A binder for this site on serine O-acetyltransferase from Segatella copri faces a mixed chemical problem. An exposed strand edge offers backbone groups that need hydrogen-bond partners, while the side chains around it range from greasy to charged. The binder has to cover the nonpolar surface without stranding polar groups away from water.

Every structure and binding outcome here is a computed prediction, with no experimental measurement behind it.

Target sequence: MYKNQFGPGLYIMHYGTIVVNPLCRIGINCNINADVNIGMGGSIIGNDCYISPGVKIVKPVHIGNHVVIGANAVVTKDIPDDCMVVGIPAKIIKRFDHNIQQWVKV

Starting minibinder, 92 residues: MDKEKFKKIIDKLNEEFKPWRIIVININEDNLTLIFIGENSYREQLRDMRRMMRSMMRLMREEGLRDRRFIRRIRRMFRRQIRSIKEVIKNA

The binder's second strand pairs with the target edge at G16, I18 and V20, flanked by its first strand and its second and third helices. Each step mutates the template, meaning the best design so far. Target residues are marked as such; all others belong to the binder.

## Step 1: Positions 31, 35 and 88

What does N31P+I35W+V88Q do to affinity for the target?

Result: It lowers predicted affinity sharply. In the template, N31 lies at the rim, I35 rests on target F6, and V88 meets target K56 and V58. The variant cannot be placed reliably, so its contacts are unknown. Proline's rigidity, tryptophan's bulk or glutamine's polarity could each be responsible.

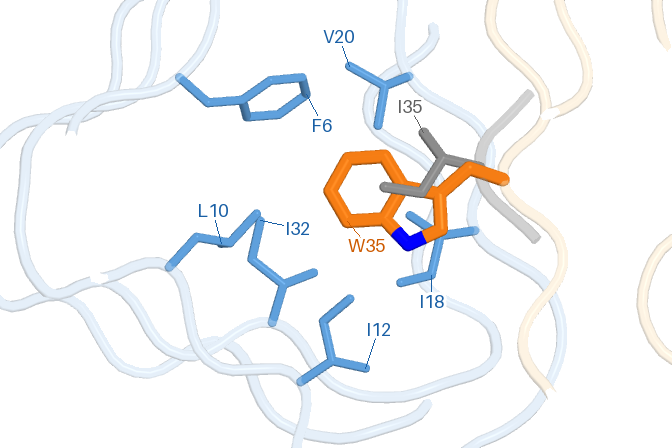
I35W near target F6, I12, I18 and V20, with the old side chain gray, the new one orange and target residues blue. In every panel, a dashed line is a polar contact in that particular model; some don't hold up in repeat predictions, and the text doesn't count them.

## Step 2: Positions 28, 35 and 38

Is N28K+I35M+G38L affinity-enhancing, affinity-reducing or neutral?

Result: Affinity-reducing, by prediction. K28 grazes target Y15, M35 reaches target I18 and V20 as well as F6, and L38 keeps its backbone bond while leaning on target V19. However, W20 loses target V19 and the contacts of Y42 shift. The added bulk may displace neighbors, though no mutation is isolated.

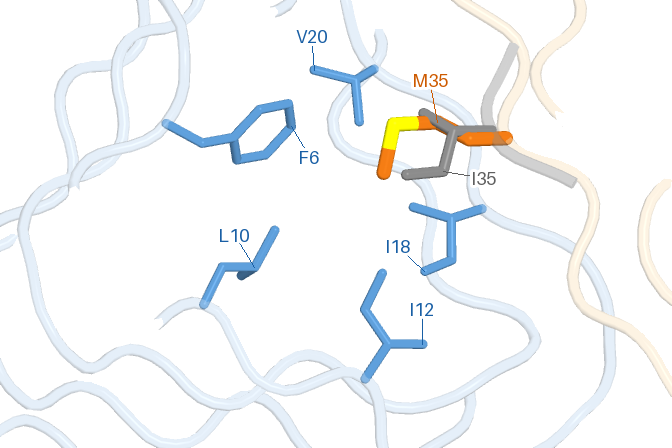
I35M beside target F6, I18 and V20.

## Step 3: Position 42

Can I order Y42F without worrying about losing binding?

Result: Yes, binding is predicted to improve. Y42, on the second helix, lies against target G39 and M40 and hydrogen-bonds to the backbone of target M40 and V58. F42 gives up those bonds and settles against target M40 and V58, while Q81 gains a hydrogen bond to target N37 and E87 leaves target K56. Without a hydroxyl to satisfy, the ring may sit more comfortably among nonpolar side chains. Y42F enters the template.

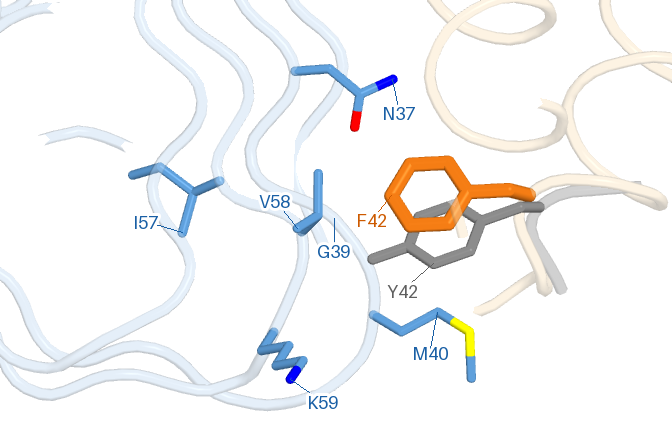
Y42F among target N37, G39, M40 and V58.

## Step 4: Positions 23, 33 and 40

Is the I23E+T33V+N40R variant a weaker or stronger partner for the target?

Result: Stronger, the prediction suggests. On the second strand, V33 keeps threonine's contacts with target I12 and I18 but drops its hydrogen bond to the backbone of target H14. Position 23 still meets target Y2, and loop position 40 still only brushes target M40. Elsewhere, I25 and I35 gain target Y2, and F42 gains target N37. Valine plausibly suits its two isoleucine neighbors, but the credit cannot be divided. All three mutations join the template.

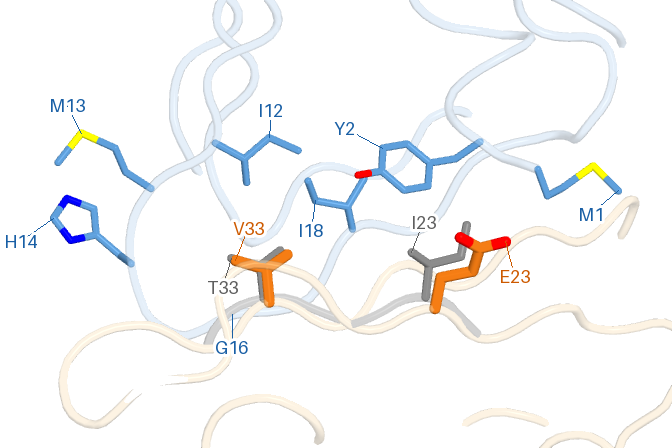
T33V and I23E with target Y2, I12, H14 and I18.

## Step 5: Positions 35, 77 and 80

How does I35V+M77K+R80E change affinity for the target?

Result: Computed affinity falls steeply. On the third helix, R80 forms a salt bridge with target D35, whereas E80 puts a negative charge beside that acid. K77 makes its own bridge to target D35 but loses methionine's contact with target T17, and the shorter V35 loses target Y2. Repulsion and poorer packing may together outweigh the new bridge.

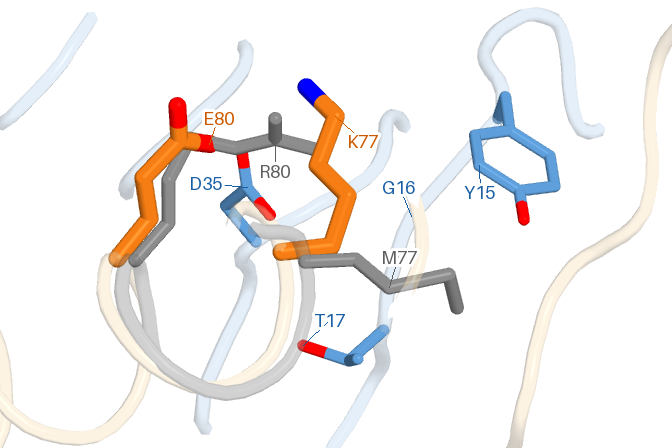
M77K and R80E with target Y15, G16, T17 and D35.

## Step 6: Positions 25, 31 and 85

What does I25V+N31L+I85Q do to affinity?

Result: It lowers modelled affinity greatly. L31 trades asparagine's hydrogen bond to the backbone of target H14 for packing against target H14 and Y15, while L32 and R80 lose their hold on target Y15. V25 retains target Y2, and position 85 stays marginal to the interface. The cost may lie in the loop around position 31, or in a polar Q85 unsettling the helix's packing.

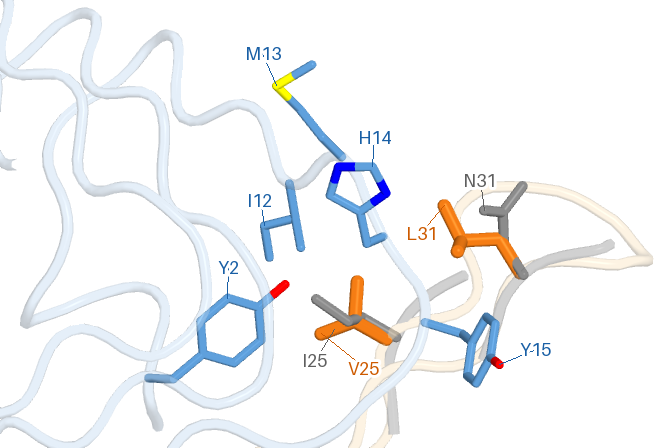
N31L and I25V with target Y2, H14 and Y15.

## Step 7: Positions 36, 39 and 41

How would you classify F36W+E39S+S41F: enhancing, reducing or neutral?

Result: Strongly affinity-reducing, as computed. In the template, F36 covers target T17 and V19 from the middle of the paired strand, E39 touches target P22, and S41 skims target M40. No dependable bound arrangement emerges for the variant, so crowding by the larger rings is only a guess.

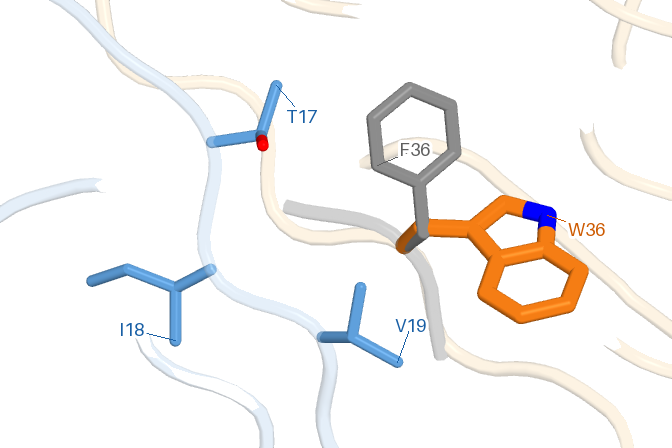
F36W beside target T17, I18 and V19.

## Step 8: Position 30

Can I order D30E without risking binding?

Result: Yes, binding is expected to hold steady. Either acid only grazes target Y15 from this loop, so the extra methylene seems to have little to do. The template keeps D30.

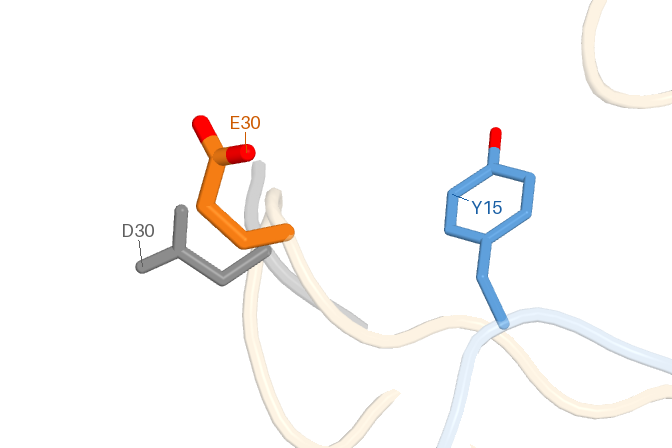
D30E near target Y15.

## Step 9: Position 91

Does N91H make a weaker or stronger partner?

Result: Neither, according to the prediction. Near the end of the third helix, neither asparagine nor histidine makes lasting contact with the target. The mutation is not kept.

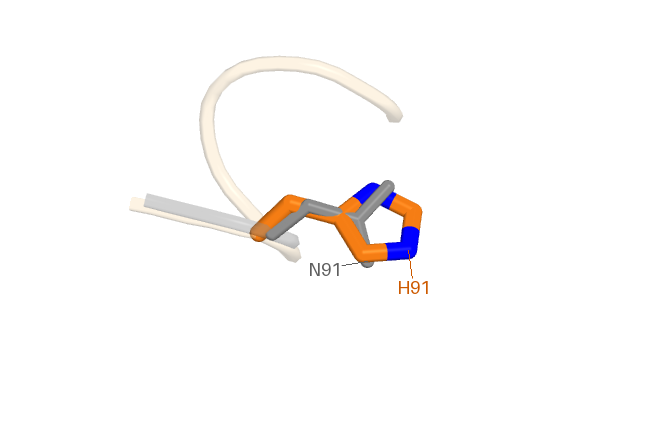
N91H, with no target residue close enough to draw.

## Step 10: Positions 23, 25 and 34

How does E23D+I25V+L34E change affinity?

Result: It is predicted to lower it. The shortened first-strand side chains, D23 and V25, both lose target Y2. E34 preserves the backbone bonds to target G16 and I18, but replaces a greasy side chain with a charge that is costly to shield from water. Either effect could contribute.

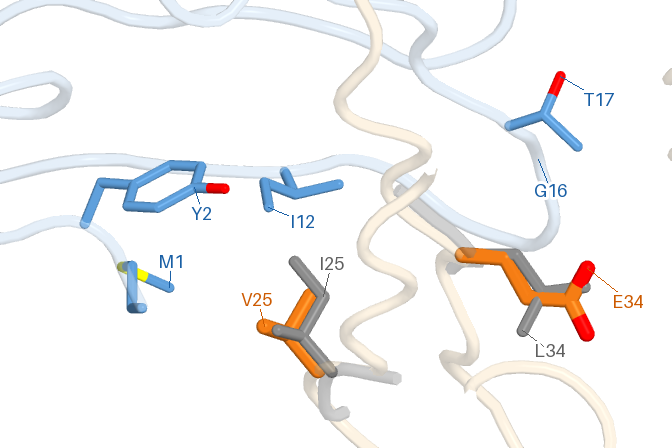
L34E and I25V with target Y2, I12, G16 and T17.

## Step 11: Positions 32, 78 and 80

What does L32M+F78M+R80I do to affinity?

Result: It leaves predicted affinity about unchanged. M32 keeps its backbone bond to target G16 but loses target Y15, and position 78 remains peripheral. I80 still touches target D35, without the salt bridge. New contacts from I27 to target H14, and from N31 and V33 to target Y15, may compensate. The bridge appears dispensable in this combination, and the template stands.

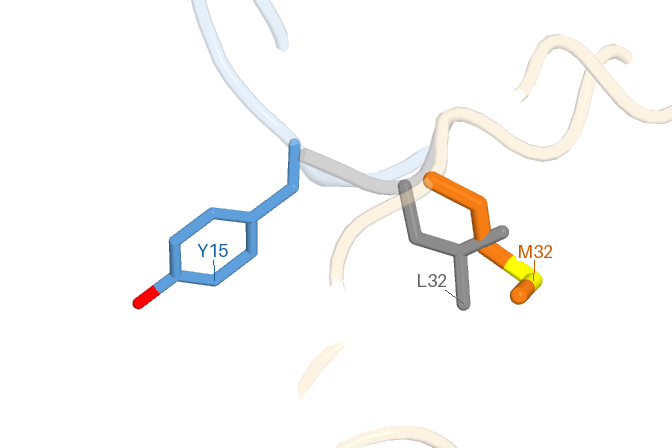
L32M beside target Y15.

## Step 12: Position 30 again

Would you class D30P as enhancing, reducing or neutral?

Result: Neutral for computed affinity. Proline, like aspartate, only brushes target Y15. L32 loses its contact with that ring at no evident cost, suggesting some slack in this loop. D30 stays.

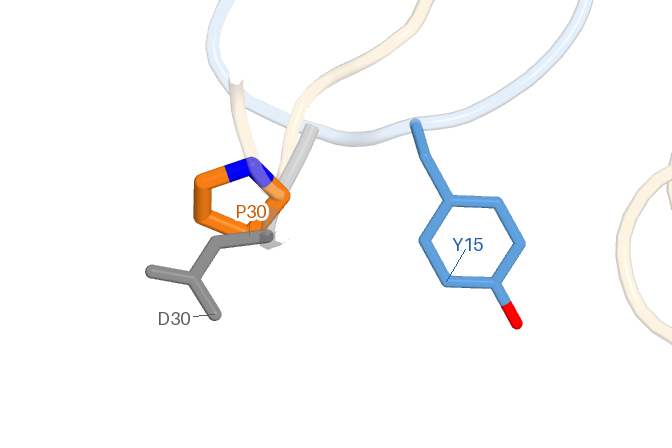
D30P near target Y15.

## Step 13: Position 42 again

Can I order F42N and count on keeping binding?

Result: No, predicted binding drops a long way. The template's F42 presses against target N37 and V58, whereas the small, polar N42 scarcely reaches target M40. E87 regains target K56, but that is not enough. Together with step 3, this single mutation suggests that the site values a large nonpolar ring above hydrogen-bonding capacity.

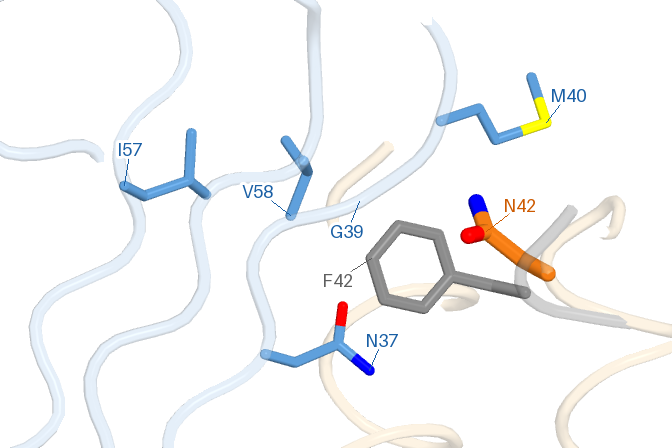
F42N among target N37, M40 and V58.

## Step 14: Position 29

Is the E29G variant a weaker or stronger partner?

Result: Apparently neither, as modelled. E29 makes only glancing contact with target Y15, and glycine makes no steady contact, so this loop side chain seems to contribute little. The template keeps E29.

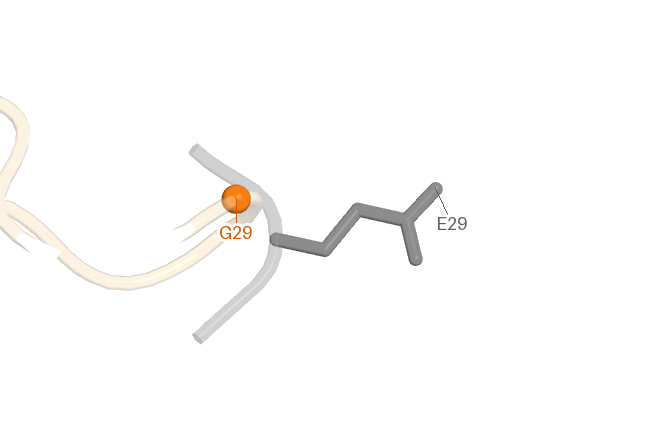
E29G, with no target residue near enough to show.

## Step 15: Position 25

How does I25L change affinity?

Result: It is expected to leave it about the same. I25 rests on target Y2, while its isomer leucine hardly touches it. That particular contact therefore looks nonessential. I25 stays.

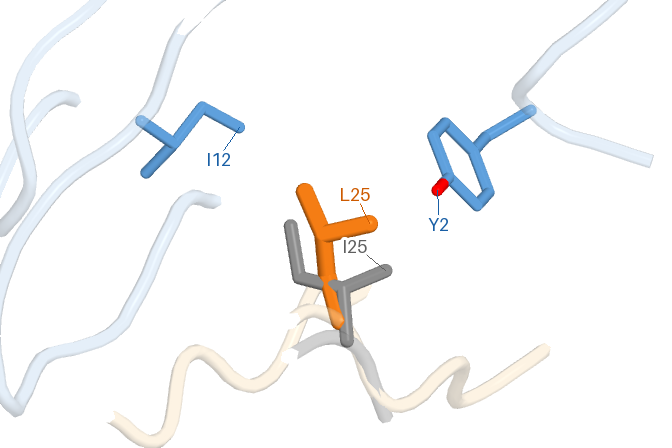
I25L with target Y2 and I12.

## Step 16: Positions 25, 36 and 39

What does I25L+F36I+E39L do to affinity?

Result: It lowers computed affinity. I36 keeps the strand pairing and target T17, but loses the ring's contact with target V19. L39 adds target L23 to target P22, and L25 moves from target Y2 to target F6. Since I25L alone is neutral, suspicion falls on the other two mutations, with reduced cover of target V19 one plausible cause.

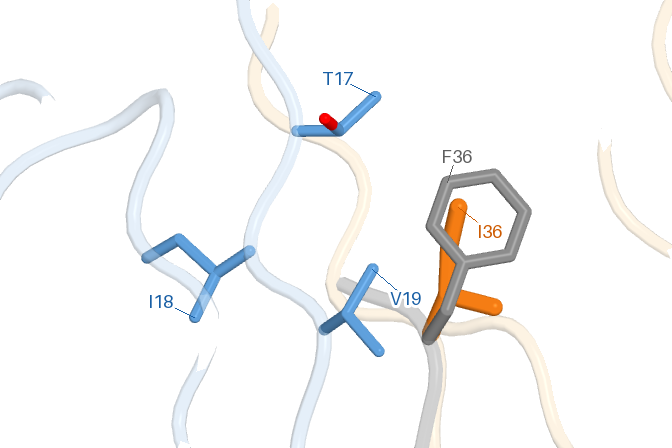
F36I beside target T17, I18 and V19.

## Step 17: Position 37

Is I37Q affinity-enhancing, affinity-reducing or neutral?

Result: Affinity-reducing, in the prediction. On the paired strand, I37 nestles among target M1, Y2, V20 and P22. Of these, Q37 keeps only target V20, and it adds a hydrogen bond to target Q5. That bond apparently cannot repay the lost nonpolar packing.

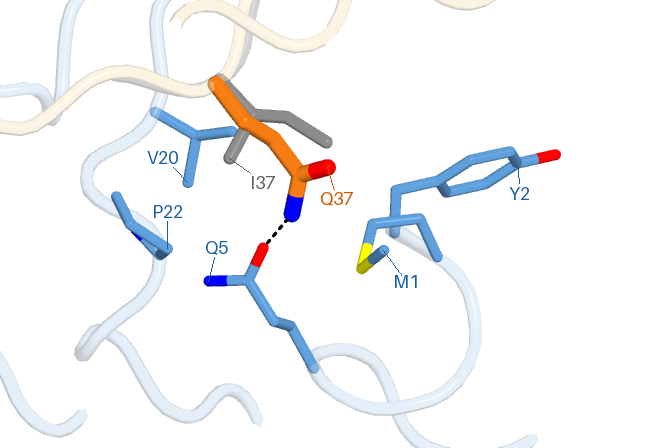
I37Q among target M1, Y2, Q5, V20 and P22.

## Step 18: Positions 32, 34 and 39

Can I order L32F+L34F+E39K without losing binding?

Result: No, binding is predicted to drop. Both phenylalanines preserve the backbone pairing, F34 gains target T17, and K39 adds target L23. But position 32 loses target Y15, M77 loses target T17, and R80 loses its bond to the backbone of target Y15. The rings may crowd the third helix, although the charge reversal at 39 could also matter.

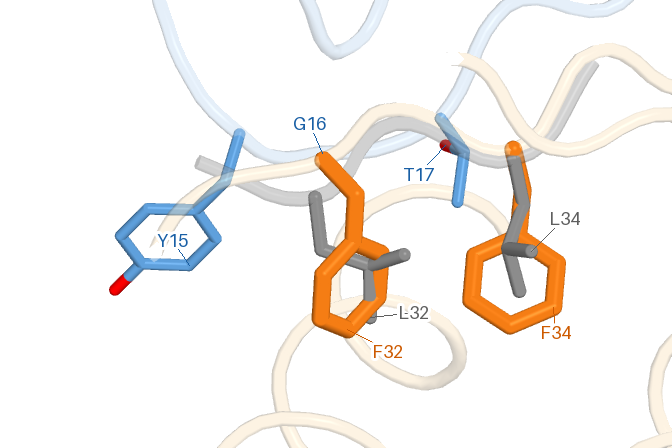
L34F and L32F with target Y15, G16 and T17.

## What this target wants

The best design is the template from step 4, carrying I23E+T33V+N40R+Y42F. It is predicted to bind better than the start, with a confidently modelled interface.

Final sequence: MDKEKFKKIIDKLNEEFKPWRIEVININEDNLVLIFIGERSFREQLRDMRRMMRSMMRLMREEGLRDRRFIRRIRRMFRRQIRSIKEVIKNA

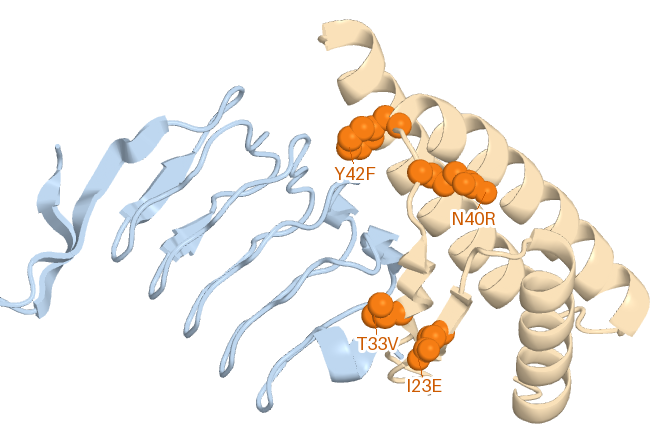
The final complex, with the target pale blue, the binder pale orange and side chains that differ from the start as orange spheres.

The predictions favor a strand whose backbone at positions 32, 34, 36 and 38 pairs with target G16, I18 and V20, and whose side chains are nonpolar: V33 against target I12 and I18, I35 against target Y2, F36 over target T17 and V19, and I37 beside target V20 and P22. They also favor phenylalanine at 42 against target N37 and V58. The evidence is firmest at 37 and 42, where single mutations isolate the effect.

Around this core, the favored design keeps M77 on target Y15 and T17, V88 on target K56 and V58, and hydrogen bonds from N31 to target H14 and from Q45 and Q81 to target N37. Their separate contributions are untested. Positions 29, 30 and 91 tolerate the mutations tried.

The predictions argue against swapping I37 or F42 for a polar amide. More tentatively, because these mutations come in groups, they disfavor extra bulk or charge on the paired strand, replacing N31, and an acid at 80 facing target D35.